Improving a minibinder against a rubrerythrin diiron-binding domain protein

The target is a rubrerythrin diiron-binding domain-containing protein from an Elusimicrobiota bacterium.

Target sequence: MPPTTGAPLTCRISDRYPHMDPKQLIQQLVNEESGDVSLYAREAELFARKIVDGRRIAETFSRFSAEEASHLKVLSAIAGGDVSIKRREIGVGSSLTLALKVHEERESDSIRLYNDLSASLEDQAHKIMLKGVIDQEKSHLETIRKYLKAIRASKREE

Starting binder: NKYMDRFFNKAVQYIKDTKVEKGLSDKLANKFISKLESAMRKSKTLRQLRLRVLDVFQQFKRALQ

The predicted pose of the binder on its target:
């Protein structure tokens, strides 16, 4: 009698991502976006008070917060309204440079996840809406990188 | 804004492609293309445009049912 295979056809953690349930991916993005809404808004308030001539970056972060919130509407539409908005409080640090580096990484990660979500969907209208979200995330990333470059150029004053 | 133009052009192309795929009338397709053109004219930012286009696409989907 031949043995049964040594393992059933098993779900490995690494197997979730090439054929990942789009709902799980949507929920992860919802969690990240709602975190970013709060984080950008709170940083905008802090940096308006704590950074010399900080009004411009505060306006930028406030705008980014509103834009991240609009991404939640797209995710909800794709999911048919079946998403849970849960977010943990994210601590706000007072370092502008550190905040920008964190956001550079988060925006880059979000772009990758949105591309993965788009690739997992068949509805072309949804893919187009996600392309608009990705383009906006890319615009955020460009702006963040410009600030980081400017800070490095003037780094004698911190 | 390069992202607004790119997004708008993709949205219009989706209506045109759907017209061909589903055999829609010129009148129906042009109605929704005009709604997209209005959305583009009314929007100053990519965020505004995306939200207006989402609404147009939801209307379009309902019109196809």
């Amino acid at each position: 009698m031949p043995p049964t295979t040594g393992a059933p056809l098993t779900c490995r953690i690494s197997d979730r991502y090439p054929h990942m349930d789009p709902k799980q991916l949507i929920q992860q993005l919802v969690n990240e976006e709602s975190g970013d809404v709060s984080l950008y808004a709170r940083e905008a308030e802090l940096f308006a008070r704590k950074i010399v001539d900080g009004r411009r970056i505060a306006e930028t972060f406030s705008r980014f917060s509103a834009e991240e919130a609009s991404h939640l509407k797209v995710l909800s539409a794709i999911a048919g309204g079946d998403v849970s908005i849960k977010r943990r409080e994210i601590g706000v640090g007072s370092s502008l440079t550190l905040a920008l580096k964190v956001h550079e990484e988060r925006e880059s990660d979000s772009i990758r996840l949105y591309n993965d979500l788009s690739a997992s969907l068949e509805d072309q209208a949804h893919k187009i809406m996600l392309k608009g979200v990705i383009d906006q995330e890319k615009s955020h990333l460009e702006t963040i990188r410009k600030y980081l470059k400017a800070i490095r150029a003037s780094k004698r004053e911190e | 804004n390069k992202y607004m133009d790119r997004f708008f052009n993709k949205a219009v192309q989706y209506i045109k492609d759907t017209k061909v795929e589903k055999g829609l009338s010129d009148k129906l397709a042009n109605k929704f293309i005009s709604k997209l053109e209005s959305a583009m004219r009314k929007s100053k930012t990519l965020r505004q445009l995306r939200l207006r286009v989402l609404d147009v696409f939801q209307q379009f989907k309902r019109a196809l049912q």

All structures and binding changes described here were computed, and none was measured at the bench.

1. The first mutant was Y3T. In the binder's first helix, Y3 lay against target D135, K138 and S139 and hydrogen-bonded to E142. The mutant came out behind the starting design in the prediction. Threonine only grazed D135, probably being too short to replace tyrosine's contacts, and binder R6 lost its salt bridge to that aspartate.

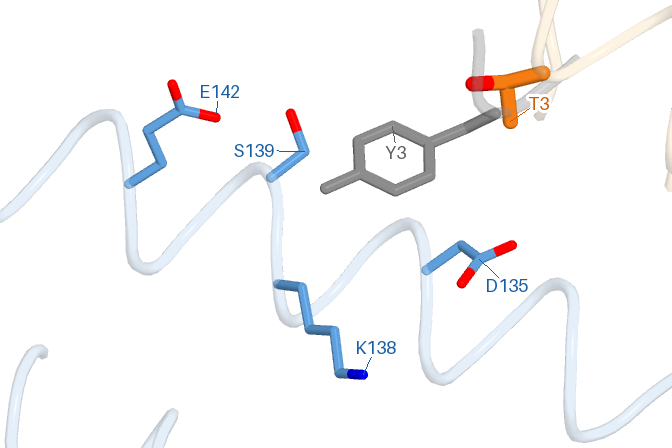
Y3T beside target D135, K138, S139 and E142, with the old side chain gray, the new one orange and target residues blue. Here and below, any dashes link polar atoms that lie close in one sampled model; the discussion ignores those that don't recur across predictions.

2. Next came R6Y+Y14E+L51S. R6 paired with target D135, Y14 rested on Q124, A125 and I128, and L51, in the binder's third helix, met S70 and K73. The prediction put this mutant far behind, with no reliable binding position. Losing a salt bridge and two nonpolar contact surfaces could explain this, but the swaps' effects could not be separated.

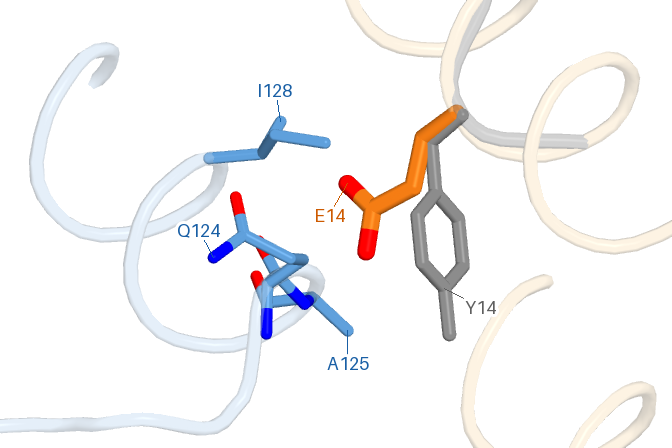
Y14E near target Q124, A125 and I128, with the mutant overlaid on the earlier pose.

3. In K10R+S38K+Q48E, only K10 had been at the interface, against target K131. This combination came out ahead in the prediction and became the best design so far. R10 added contact with I128 and a salt bridge to D135, while K38 and E48 stayed clear of the target. Arginine's longer reach was a plausible cause, although it was not tested alone.

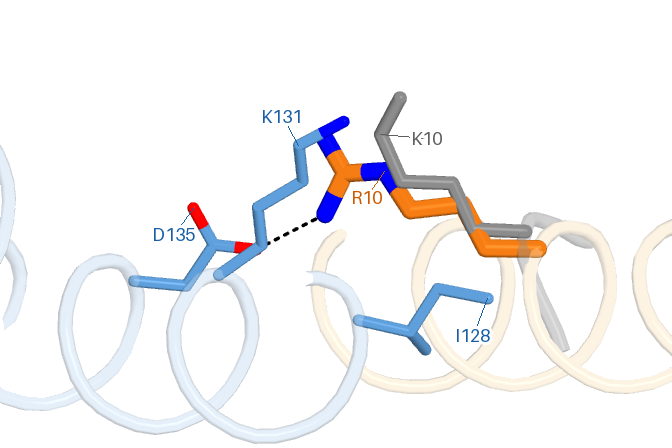
K10R with target I128, K131 and D135.

4. R6F replaced the other arginine paired with target D135. It came out far behind the best design so far in the prediction. Phenylalanine hardly reached the aspartate and could offer it neither charge nor hydrogen bonds, suggesting that the R6 salt bridge mattered even with R10 nearby.

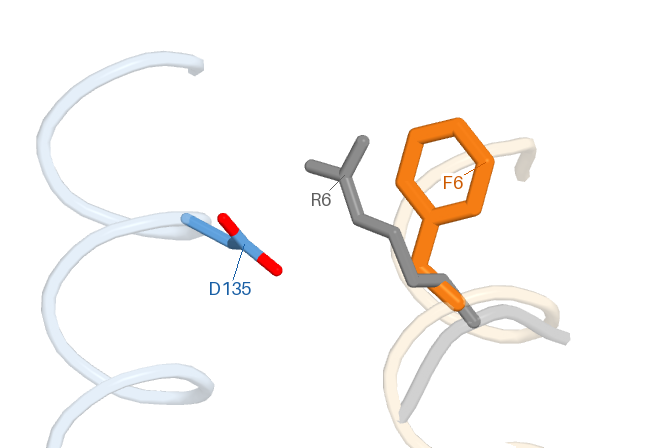
R6F next to target D135.

5. L46M+L51I+L54M changed leucines along the third helix. L46 touched target D135 and Q136, L51 touched S70 and K73, and L54 touched A77 and M129. In the prediction, the mutant fell far behind. M54 kept its partners, but M46 met G132 instead and I51 only brushed K73. Binder R47 also lost target E67. All the replacements were hydrophobic, so shape probably mattered somewhere in this group.

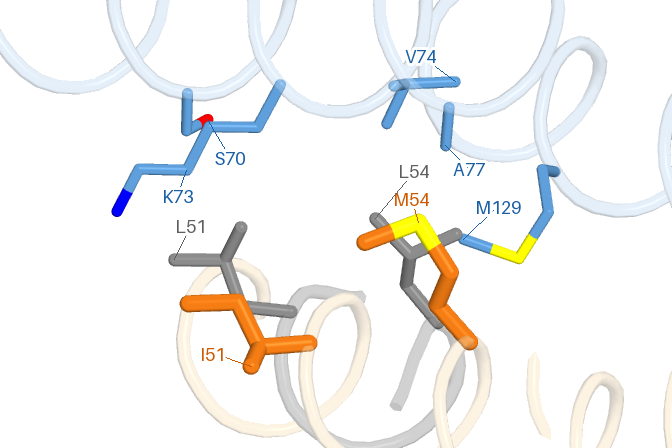
L54M and L51I among target S70, K73, V74, A77 and M129.

6. Y3R revisited the tyrosine, which now touched target D135 and S139 and still hydrogen-bonded to E142. The mutant came out about level in the prediction and was not kept. Arginine retained S139 and formed a salt bridge with E142, apparently a fair substitute for the ring and its hydrogen bond.

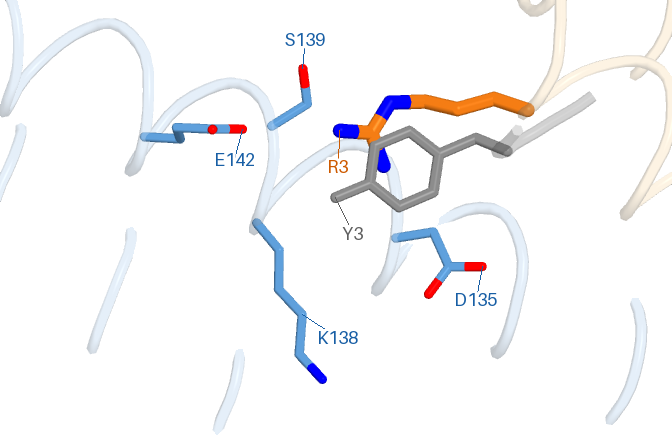
Y3R with target D135, K138, S139 and E142.

7. F7Y+F57Y added a hydroxyl to each of two binder rings. F7 sat against target I128, M129 and G132, and F57 against A125, I128 and M129. The pair landed far behind in the prediction, and its placement on the target was uncertain. Burying a hydroxyl on this nonpolar patch was likely costly, though either swap could have been responsible.

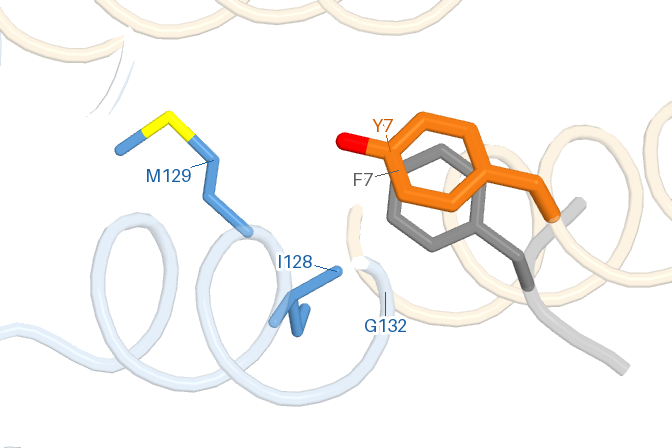
F7Y beside target I128, M129 and G132.

8. Y3Q put a flexible amide in place of the tyrosine that contacted target D135, S139 and E142. The prediction placed it ahead, making it the best design so far. Q3 hydrogen-bonded to the backbone of D135, while binder R47 gained target A66 and binder R50 gained contact with S70 and H71 but lost V133. Glutamine seemed to have the length and polarity to reach the backbone.

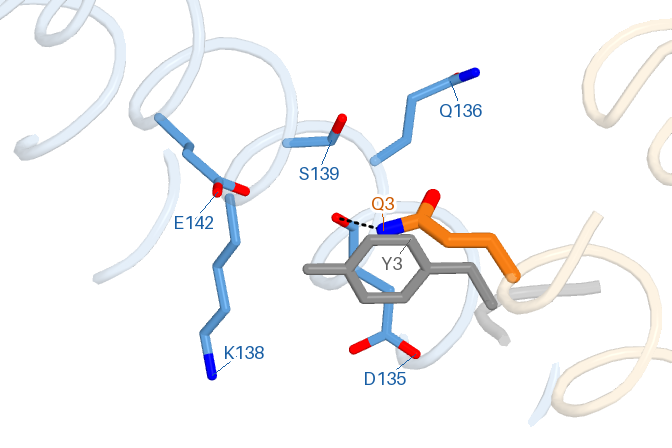
Y3Q with target D135, Q136, K138, S139 and E142.

9. R47F altered a third-helix arginine lying along target A66, E67 and S70. This single swap came out far behind in the prediction, leaving no dependable model of the complex. A flexible, positive side chain probably suited the neighborhood of acidic E67 better than a rigid, nonpolar ring.

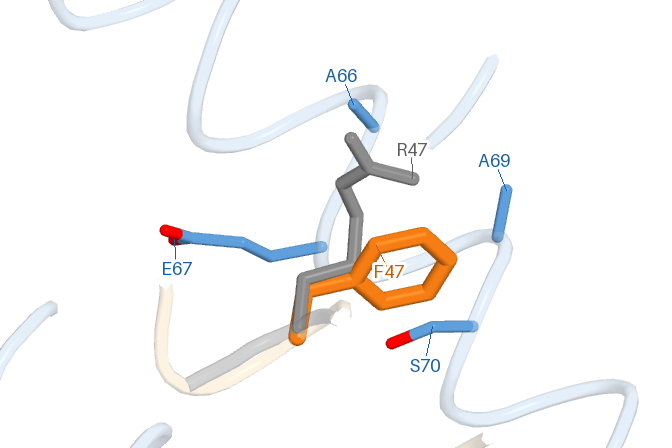
R47F near target A66, E67, A69 and S70, with the mutant overlaid on the earlier pose.

10. F57L exchanged the ring covering target A125, I128 and M129 for a smaller hydrophobic group. Leucine left the design far behind in the prediction and without a well-defined docking position. Hydrophobicity alone seemed insufficient here, and the patch may have needed phenylalanine's broad, flat face.

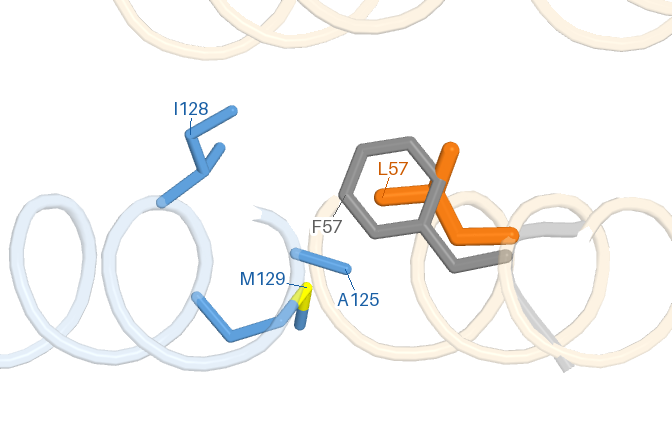
F57L near target A125, I128 and M129, with the mutant overlaid on the earlier pose.

11. R10F+L54M followed. R10 touched target K131 and paired with D135, while L54 rested against A77 and M129. The mutant finished far behind in the prediction and could not be placed reliably. Removing the salt bridge was a likely cause, but L54M had also been part of mutant 5 and could not be cleared.

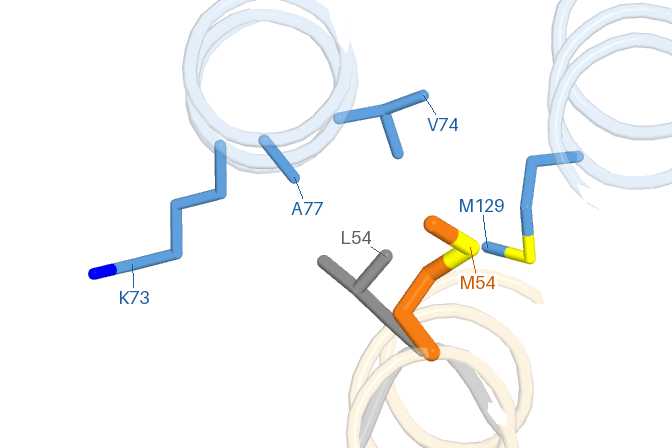
L54M near target K73, V74, A77 and M129, with the mutant overlaid on the earlier pose.

12. Q3F replaced the glutamine bonded to the backbone of target D135. The prediction had it far behind the best design so far. The ring lay against D135 and S139, and binder R50 lost some contact with target S70 and H71. Unlike glutamine, tyrosine or arginine, phenylalanine had no polar group to offer, which may explain the drop.

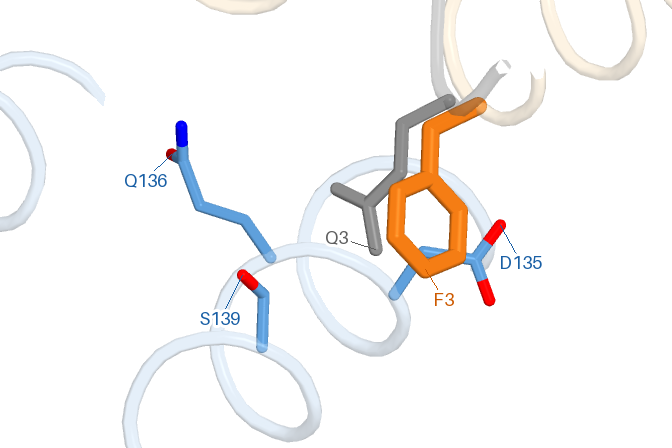
Q3F with target D135, Q136 and S139.

13. Q3N+F7I shortened the amide that reached the backbone of target D135 and put a branched side chain in place of the ring over I128, M129 and G132. Together the swaps came out far behind in the prediction, with no trustworthy bound arrangement. Asparagine may have fallen short of the backbone, isoleucine may have fitted the patch poorly, or both.

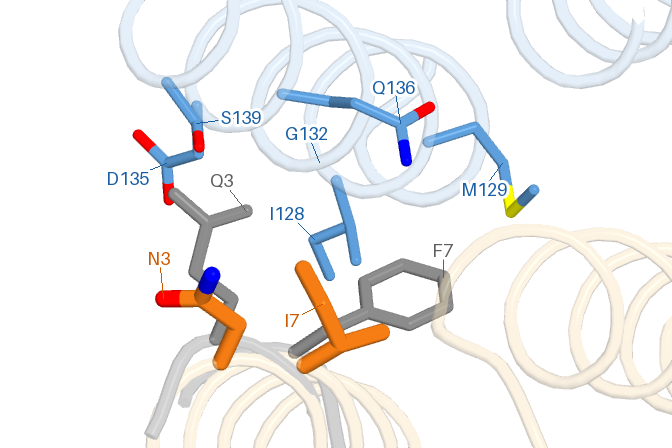
F7I and Q3N near target I128, M129, G132, D135, Q136 and S139, with the mutant overlaid on the earlier pose.

14. L51W+L54I changed the leucine beside target S70 and K73 and the one beside A77 and M129. This mutant also came out far behind in the prediction, and the binder shifted. W51 spread across S70, H71, G132, V133 and Q136, and I54 met M129 and G132. Despite new contacts elsewhere, binder Q3 and R6 lost their bonds to target D135, and F7 left M129. Tryptophan's bulk may have forced the move.

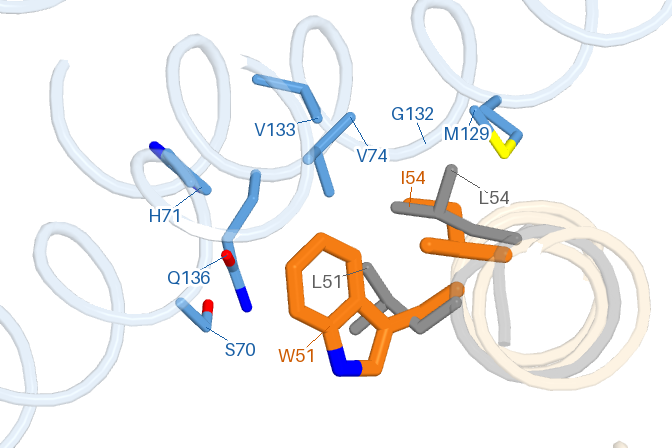
L51W and L54I among target S70, H71, V74, M129, G132, V133 and Q136, with the earlier binder overlaid on the new pose.

15. In V20K+R50I, V20 had no lasting contact with the target, whereas R50 hydrogen-bonded to target S70 and Q136 and touched H71 and V74. The mutant moved ahead in the prediction and became the best design so far. K20 remained off the interface, and I50 settled against M129, G132 and Q136. A compact side chain may have fitted this partly nonpolar spot better than a charged one, although V20K could have contributed.

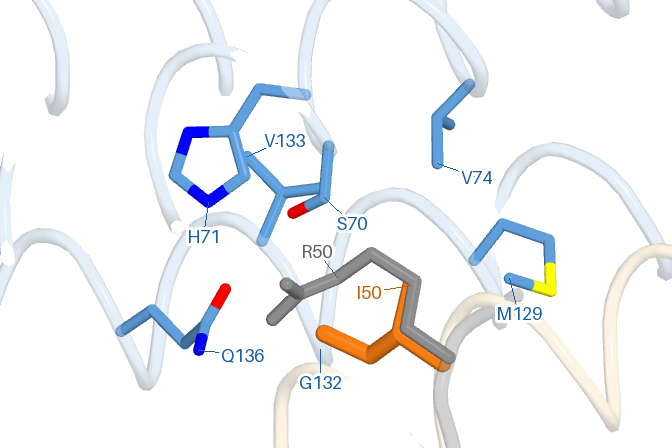
R50I among target S70, H71, V74, M129, G132, V133 and Q136.

16. Q3H+F7M+I50N changed the glutamine at the backbone of target D135, the ring on I128, M129 and G132, and the isoleucine against M129, G132 and Q136. The prediction showed it roughly even with the best design so far, so it was not adopted. H3 touched D135 without the hydrogen bond, M7 kept phenylalanine's partners, and N50 retained only G132. New contacts from binder L46 to target D135 and binder V53 to target M129 may have offset the losses.

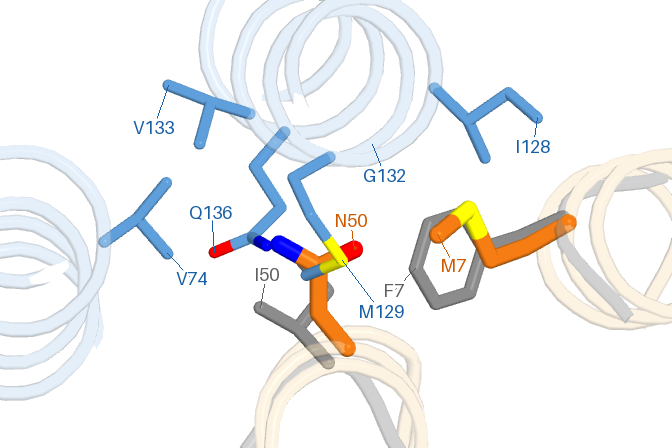
I50N and F7M among target V74, I128, M129, G132, V133 and Q136.

The best design overall was mutant 15, carrying Y3Q+K10R+V20K+S38K+Q48E+R50I. It came out far ahead of the starting binder in the prediction, with a confidently modelled interface that included a salt bridge from binder K61 to target D123.

Final binder: NKQMDRFFNRAVQYIKDTKKEKGLSDKLANKFISKLEKAMRKSKTLRELILRVLDVFQQFKRALQ

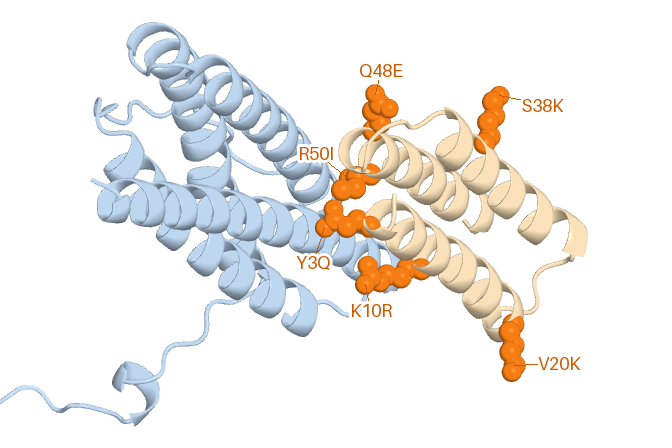
The final complex, with the target pale blue, the binder pale orange and side chains that differ from the start as orange spheres.

Against this target, the predictions favored hydrophobic cover over the patch around A125, I128 and M129, supplied by binder F7, Y14, I50, L54 and F57. Position 57 preferred phenylalanine to leucine, while methionine at 7 was tolerated in one combination. Position 50 did well with isoleucine and tolerated asparagine in that same combination, suggesting that compactness mattered there. Leucines at 46, 51 and 54 were the safest choice, although their replacements were only tested alongside other swaps.

Around that core, the predictions favored arginines at binder positions 6 and 10 to pair with target D135, arginine at 47 beside target E67, and glutamine at 3 to reach the D135 backbone. They argued against phenylalanine at 3, 6 or 47 and threonine at 3. Less directly, they also discouraged phenylalanine at 10, added hydroxyls at 7 and 57, and a bulky side chain at 51.